The binder covers an exposed strand of its target, a glyoxalase-like domain-containing protein from Actinomycetes, along with the loops and helix faces beside it. It is a 74-residue minibinder that lays its first strand along the target's, pairing backbone to backbone, while its first helix rests against a neighbouring loop.

The target sequence is: MILSRLSGAGSGFQTHFIAYRPGIDCHQPEALADFWCAALGFAVIERTAEFVSIGSPALRGEGGLMRSAGEGSGTPILTFARVPEGKGVKNRLHLDLTPHGVSQEEEVRRLIILGARPIDIGQGIQEWVVMADPEGNEFCVLPDR

The starting design is: GLYDIHIRIEDLTFAEVKEILRSLQAEGYEVPLEELAREFSDDDPVYEIYIYPEDGELYVELYTDKGYYKFRVR

In silico complex, binder last:
Amino acid sequence: MILSRLSGAGSGFQTHFIAYRPGIDCHQPEALADFWCAALGFAVIERTAEFVSIGSPALRGEGGLMRSAGEGSGTPILTFARVPEGKGVKNRLHLDLTPHGVSQEEEVRRLIILGARPIDIGQGIQEWVVMADPEGNEFCVLPDR
Amino acid sequence: GLYDIHIRIEDLTFAEVKEILRSLQAEGYEVPLEELAREFSDDDPVYEIYIYPEDGELYVELYTDKGYYKFRVR
């Protein structure tokens, strides 16, 4: 079970070990997927009883879980998988986000409105902002480009 | 997209890195797995792996106590 060792408790969804298709163990896959869709501008591309996958809206309905030479977005597919009740496992996966066309400060403010929060994990004064999503998964917003 | 997105995974063993790299191989990418496996044992720590696209290519970076490794996976 390759995916289970990186995302916590066991999983049979092997495509989540593909470099650009990370799996994220969580308690409320649909709610967490909604947050990340709004945050990244993604859409739900696949849903089962066990997981929700999100990615670029351009991937919807076109075999969006498949890597292909025609995949044009260059963005990852994120899969949110439910873990058993009360199981607290920190995901070791981190997204580093560099904003385009909007300042870092504006994006941090928008993400807070969506339900994220800035956190202090001992990083000190840095150019990036460390944040937590609604389930406490850490991610970073880098300076805009 | 709204962002350039880099995937970072922390606090791995080399066995877990191999699973990620084998997953890339299964999708048709060429990765230097044999070369890396000559330098690492399964229980060796890997502090961070980064995976991201740049200029139409996919890159992997490894930060380990044995050094820094960066390669294109194509």

All structures here are computed, and every shift in binding is a prediction that no experiment has checked. Each variant makes one change to the binder and is compared with the working design, the best one up to that point.

Is the Glu27 to Tyr variant predicted to bind more strongly or more weakly than the starting design? Neither; it is about on par. In the binder's first helix, Glu27 makes a backbone hydrogen bond with target Arg67. Tyrosine instead lies against target Leu6, Ala19, Arg21 and Ala69 and hydrogen-bonds to Arg21, while binder Asp4 loses a backbone hydrogen bond to target His100. The broader contact brings no net advantage, so glutamate stays.

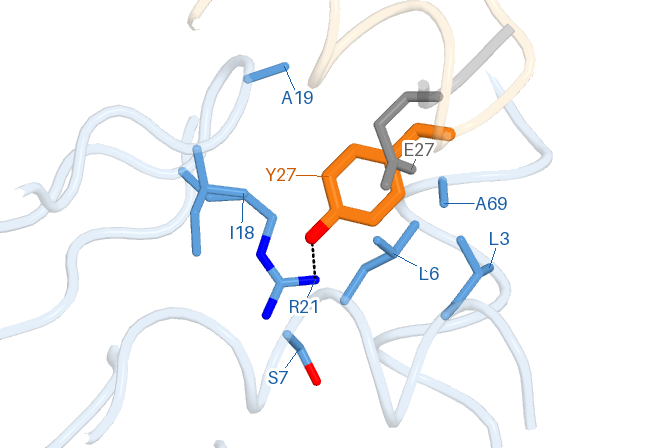
Glu27 to Tyr near target Leu6, Ala19, Arg21 and Ala69, with the old side chain gray, the new one orange and target residues blue. In every panel, a dashed line is a polar contact in that particular model; the discussion ignores those that don't recur across predictions.

Which ranks higher in predicted binding, Asp11 to Ser or the working design? They look equivalent. This loop residue follows the binder's first strand and makes a backbone hydrogen bond with target Arg92 in both versions, which suggests that its charge matters little. Aspartate is retained.

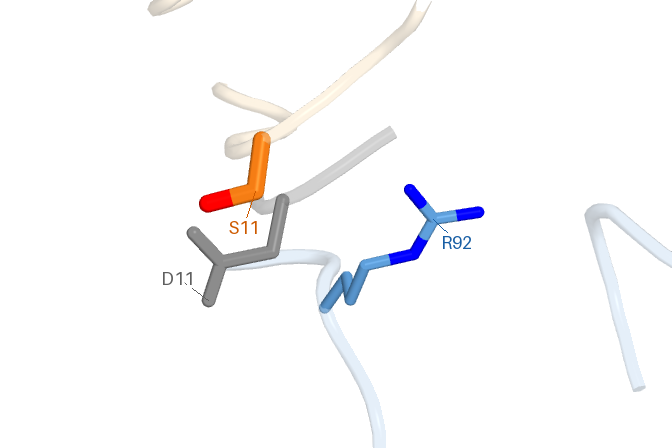
Asp11 to Ser beside target Arg92.

Would Glu19 to Asp be a gain or a loss for modelled binding? Neither one. Glu19, in the first helix, only grazes target Phe17, and the shorter aspartate has no lasting contact, although binder Ser23 now meets target Ile18. There seems to be little to lose here, and the change is set aside.

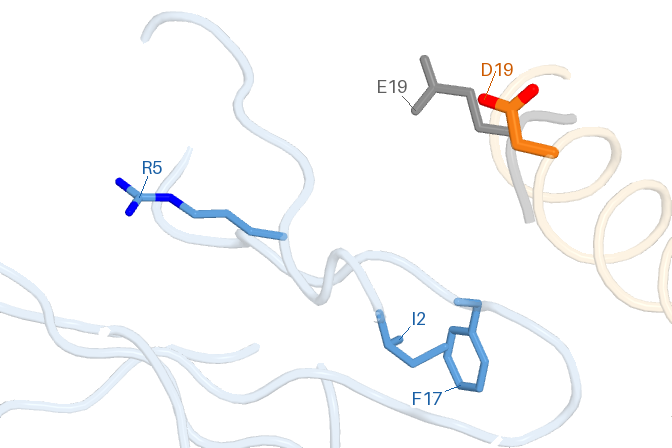
Glu19 to Asp near target Ile2, Arg5 and Phe17.

After His6 to Arg, is the binder expected to attach better than before? Yes, it is. His6, in the middle of the first strand, pairs with target Asp96 through the backbone alone. Arginine keeps that pairing, rests against Asp96 and forms a salt bridge with it. Its reach and positive charge probably account for the improvement, though binder Asp4 also gains a salt bridge to target Arg145 while losing a backbone hydrogen bond to target His100. This variant becomes the working design.

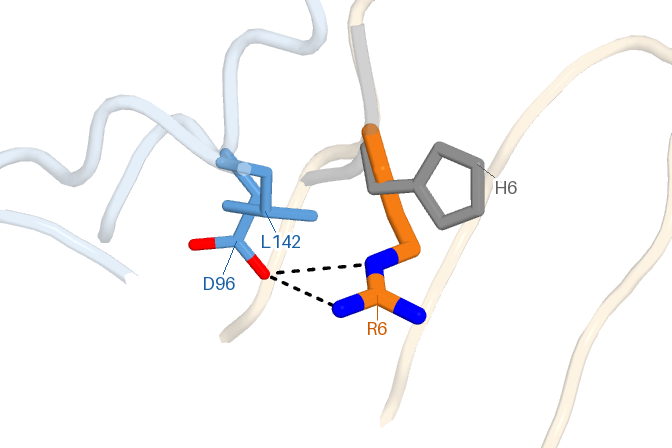
His6 to Arg with target Asp96 and Leu142.

Is the Leu12 to Phe variant a stronger or weaker binder in the prediction? Much weaker. Leu12, in the loop after the first strand, just brushes target Leu6 and Arg92. Phenylalanine presses against Arg92, but binder Ile9 loses its contact there, and binder Arg6 loses its packing and salt bridge with target Asp96. The bulky ring may disturb the seating of the whole strand, and leucine is kept.

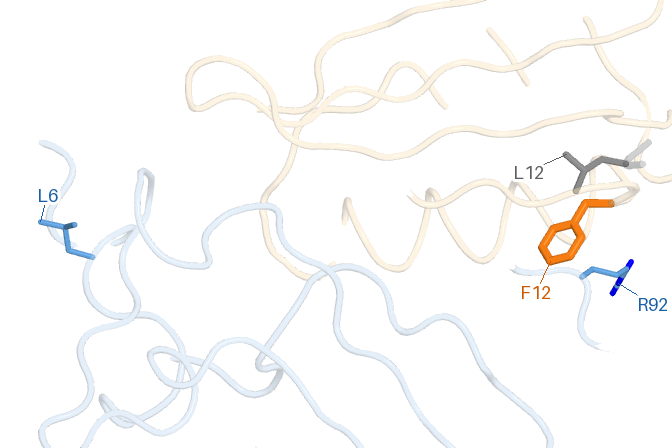
Leu12 to Phe near target Leu6 and Arg92.

Between Tyr3 to Ser and the working design, which is computed to bind more strongly? The working design. At the start of the first strand, Tyr3 nestles among target Leu40, Leu97, Thr98, Pro99 and Glu107 and hydrogen-bonds to Glu107. Serine instead bonds to target His100 and the Thr98 backbone, and the binder's first two residues rearrange. These new contacts apparently cannot replace a ring filling that pocket, so tyrosine remains.

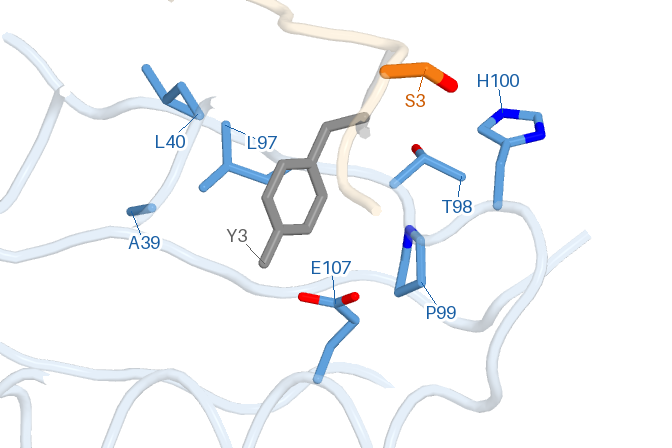
Tyr3 to Ser among target Leu40, Leu97, Pro99, His100 and Glu107.

Does Glu27 to Ala amount to a predicted gain or loss? Neither. In the present working design, Glu27 leans on target Ile18 and Ala19, which alanine hardly reaches; binder Arg6 also loses its packing against target Asp96. With both a larger and a smaller residue tolerated, position 27 appears to contribute little. The change is not adopted.

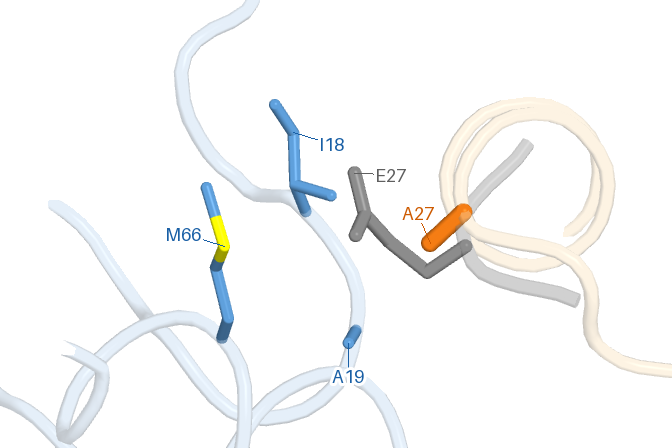
Glu27 to Ala near target Ile18, Ala19 and Met66.

With Ile5 to Pro, should the modelled binder hold on better? No, far less well. Ile5, in the first strand, contacts target Leu40, Phe42, Pro76 and Leu97 and makes a backbone hydrogen bond with target Tyr20. Proline loses Leu97 and that bond, and binder Tyr3 comes away from target Leu40 and Leu97. Proline has no backbone NH and fits strands poorly, so it probably distorts this stretch. Isoleucine stays.

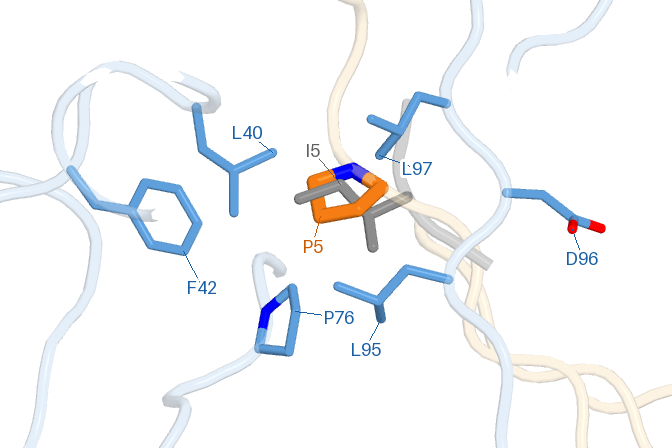
Ile5 to Pro among target Leu40, Phe42, Pro76 and Leu97.

Is the Tyr3 to His variant expected to be stronger or weaker than the working design? It is about level. Histidine reproduces tyrosine's contacts with target Leu40, Leu97, Thr98, Pro99 and Glu107, including the hydrogen bond to Glu107. Taken with the serine result, this suggests that the pocket suits a flat ring with a polar edge. Tyrosine is carried on.

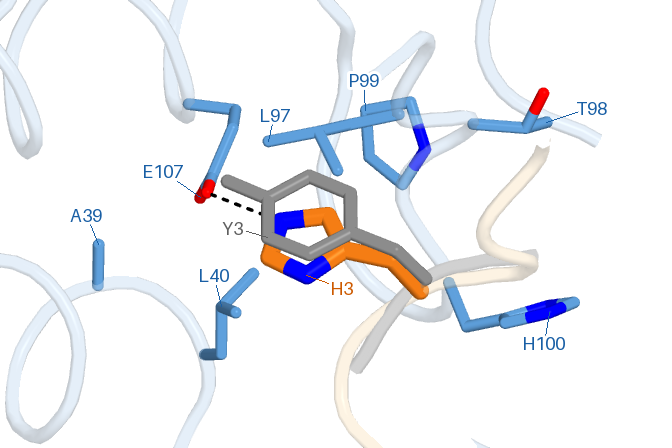
Tyr3 to His among target Leu40, Leu97, Thr98, Pro99 and Glu107.

How does Leu2 to His rank against the working design for predicted binding? The two look alike. Leu2, just ahead of the first strand, touches target Leu40 and pairs with the backbone of target His100. Histidine keeps the pairing but trades Leu40 for hydrogen bonds to target Glu107 and Arg110. The exchange of nonpolar for polar contact seems even, and leucine stays.

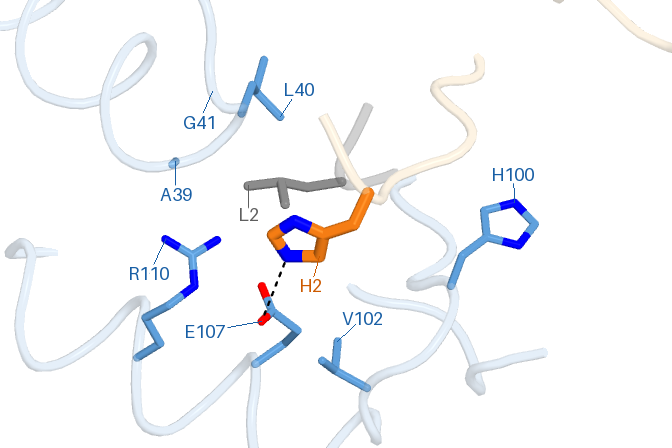
Leu2 to His near target Leu40, His100, Glu107 and Arg110.

Would Glu16 to Arg be a gain or a loss in computed affinity? A large loss. From the first helix, Glu16 forms a salt bridge with target Arg92, whereas arginine finds no stable partner. The binder shifts on the target: its Ile9 leaves Arg92 and its Arg6 loses the salt bridge to target Asp96, although its Glu27 gains one to target Arg21. Replacing an attraction with two like charges is the likely cause. Glutamate is retained.

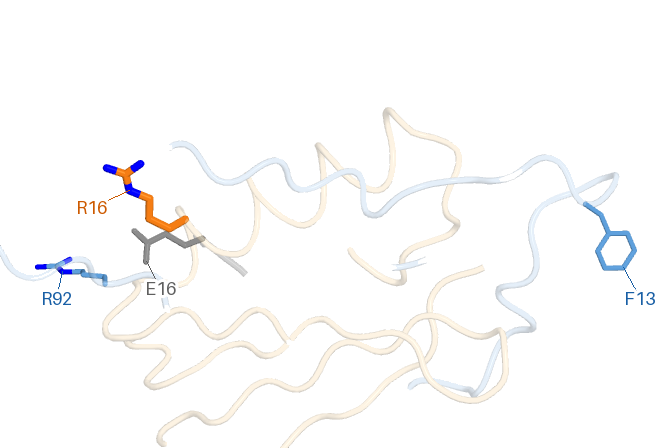
Glu16 to Arg near target Phe13 and Arg92.

Does Leu24 to Phe make the binder attach better, according to the prediction? Yes, it does. In the working design, Leu24 of the first helix makes no consistent contact with the target. Phenylalanine reaches target Ala19, and over on the strand binder Glu10 gains a hydrogen bond to target His94. The larger ring plausibly fills space beside the small alanine and steadies the helix. The working design now carries both Arg6 and Phe24.

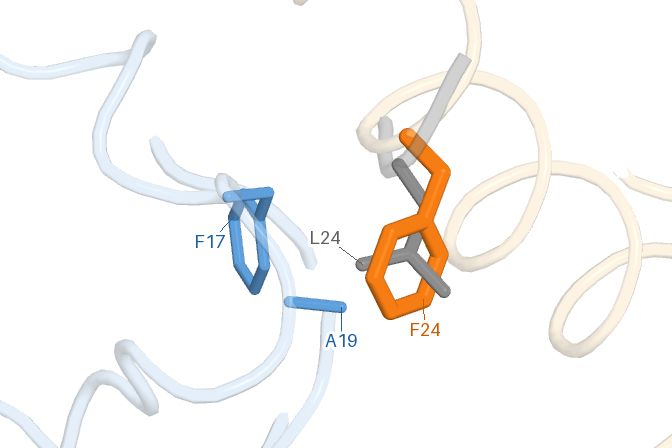
Leu24 to Phe beside target Phe17 and Ala19.

Is the Arg6 to Tyr variant modelled as a stronger or weaker binder? Weaker. Tyrosine preserves the backbone pairing with target Asp96 but gives up arginine's packing and salt bridge, and binder Glu10 loses its hydrogen bond to target His94. Both histidine and tyrosine lack that bridge and trail arginine, which points to a preference for positive charge. Arginine stays.

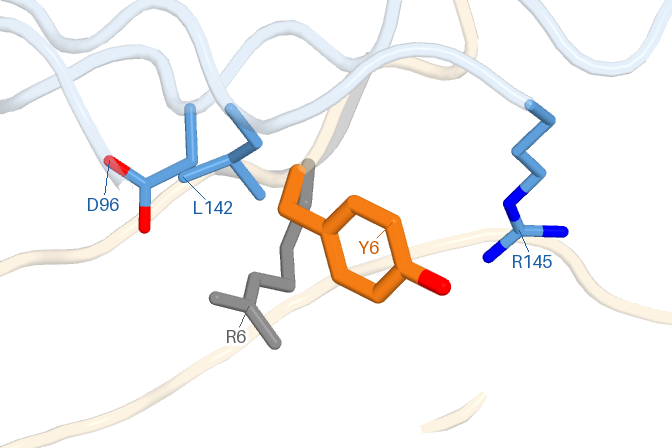
Arg6 to Tyr with target Asp96, Leu142 and Arg145.

Which is expected to bind more tightly, Ser41 to Glu or the working design? There is little to choose between them. Position 41 lies in a binder loop away from the interface, and neither residue engages the target. The hydrogen bond from binder Glu10 to target His94 disappears at no evident cost, so it probably does not explain the benefit of Phe24 by itself. Serine is kept.

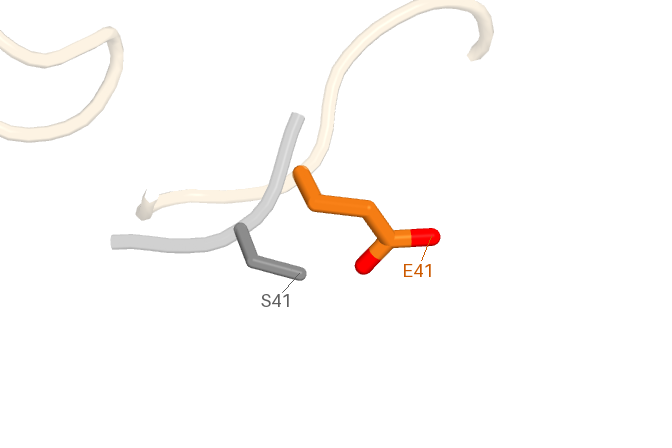
Ser41 to Glu, with no target residue close enough to be drawn.

Would Gly1 to Ser bring a predicted gain or loss? Neither one. Glycine, at the binder's very tip, has no regular contact, and serine only skims target Thr75 and His100. Binder Glu10 again lets go of target His94. So light a touch at a chain end probably adds little, and the change is dropped.

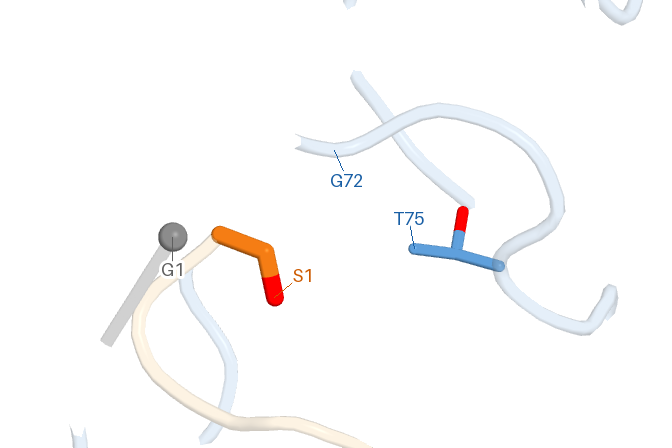
Gly1 to Ser near target Gly72 and Thr75.

After Gly1 to His, is attachment predicted to improve? No, it is about as before. Where glycine holds nothing, histidine makes only glancing contact with target Leu40 and His100. Even a larger side chain seems to find no firm seat here, so glycine remains.

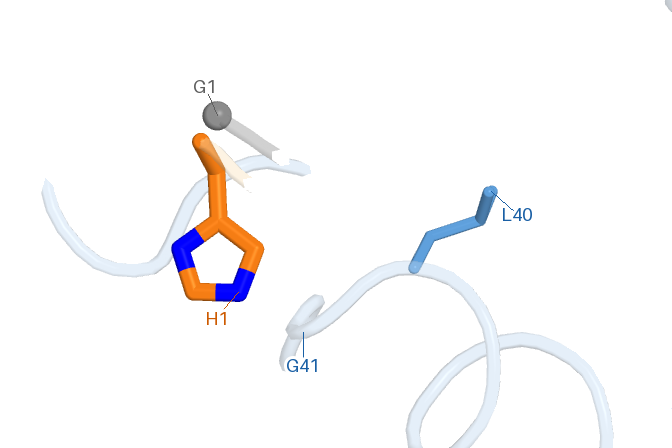
Gly1 to His near target Leu40 and Gly41.

Is the Tyr29 to Glu variant stronger or weaker in computed binding? Neither; they are roughly equal. This position, in the loop after the first helix, has no sustained target contact with either residue. Elsewhere, binder Ile7 gains contact with target Pro76, while binder Ile5 and Pro53 lose links to target Tyr20 and binder Glu27 leaves target Ile18. The contacts do not explain why this balances out. Tyrosine stays.

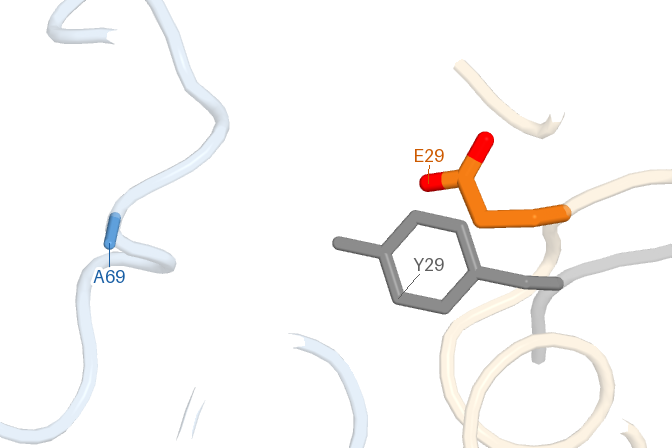
Tyr29 to Glu near target Ala69.

The best design overall combines His6 to Arg with Leu24 to Phe. It is predicted to bind far better than the starting design, and its interface is modelled with confidence.

Its sequence is: GLYDIRIRIEDLTFAEVKEILRSFQAEGYEVPLEELAREFSDDDPVYEIYIYPEDGELYVELYTDKGYYKFRVR

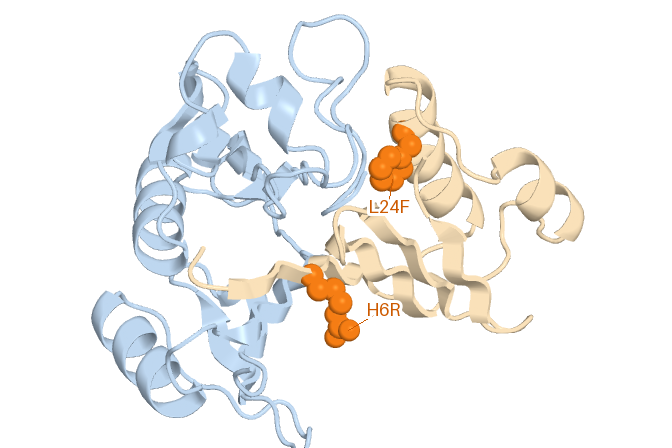
The final complex, with the target pale blue, the binder pale orange and the side chains that differ from the start as orange spheres.

What does this target want from a binder? The predictions favor an unbroken strand whose even positions from 4 to 10 pair with the backbone of target Thr98, Asp96, His94 and Arg92. Between them, binder Ile5, Ile7 and Ile9 supply nonpolar contact, though only Ile5 is tested. Position 3 suits a ring that can hydrogen-bond to target Glu107, either tyrosine or histidine. Charges do best when they complement the target: arginine at position 6, joining binder Arg8 at target Asp96, and glutamate at 16 facing target Arg92. At position 24, phenylalanine against target Ala19 is preferred to leucine.

The predictions argue against serine at position 3, proline at 5, tyrosine at 6, phenylalanine at 12 and arginine at 16. Binder positions 1, 2, 11, 19, 27, 29 and 41 tolerate the changes tried, and extra contacts alone are no assurance of better modelled binding.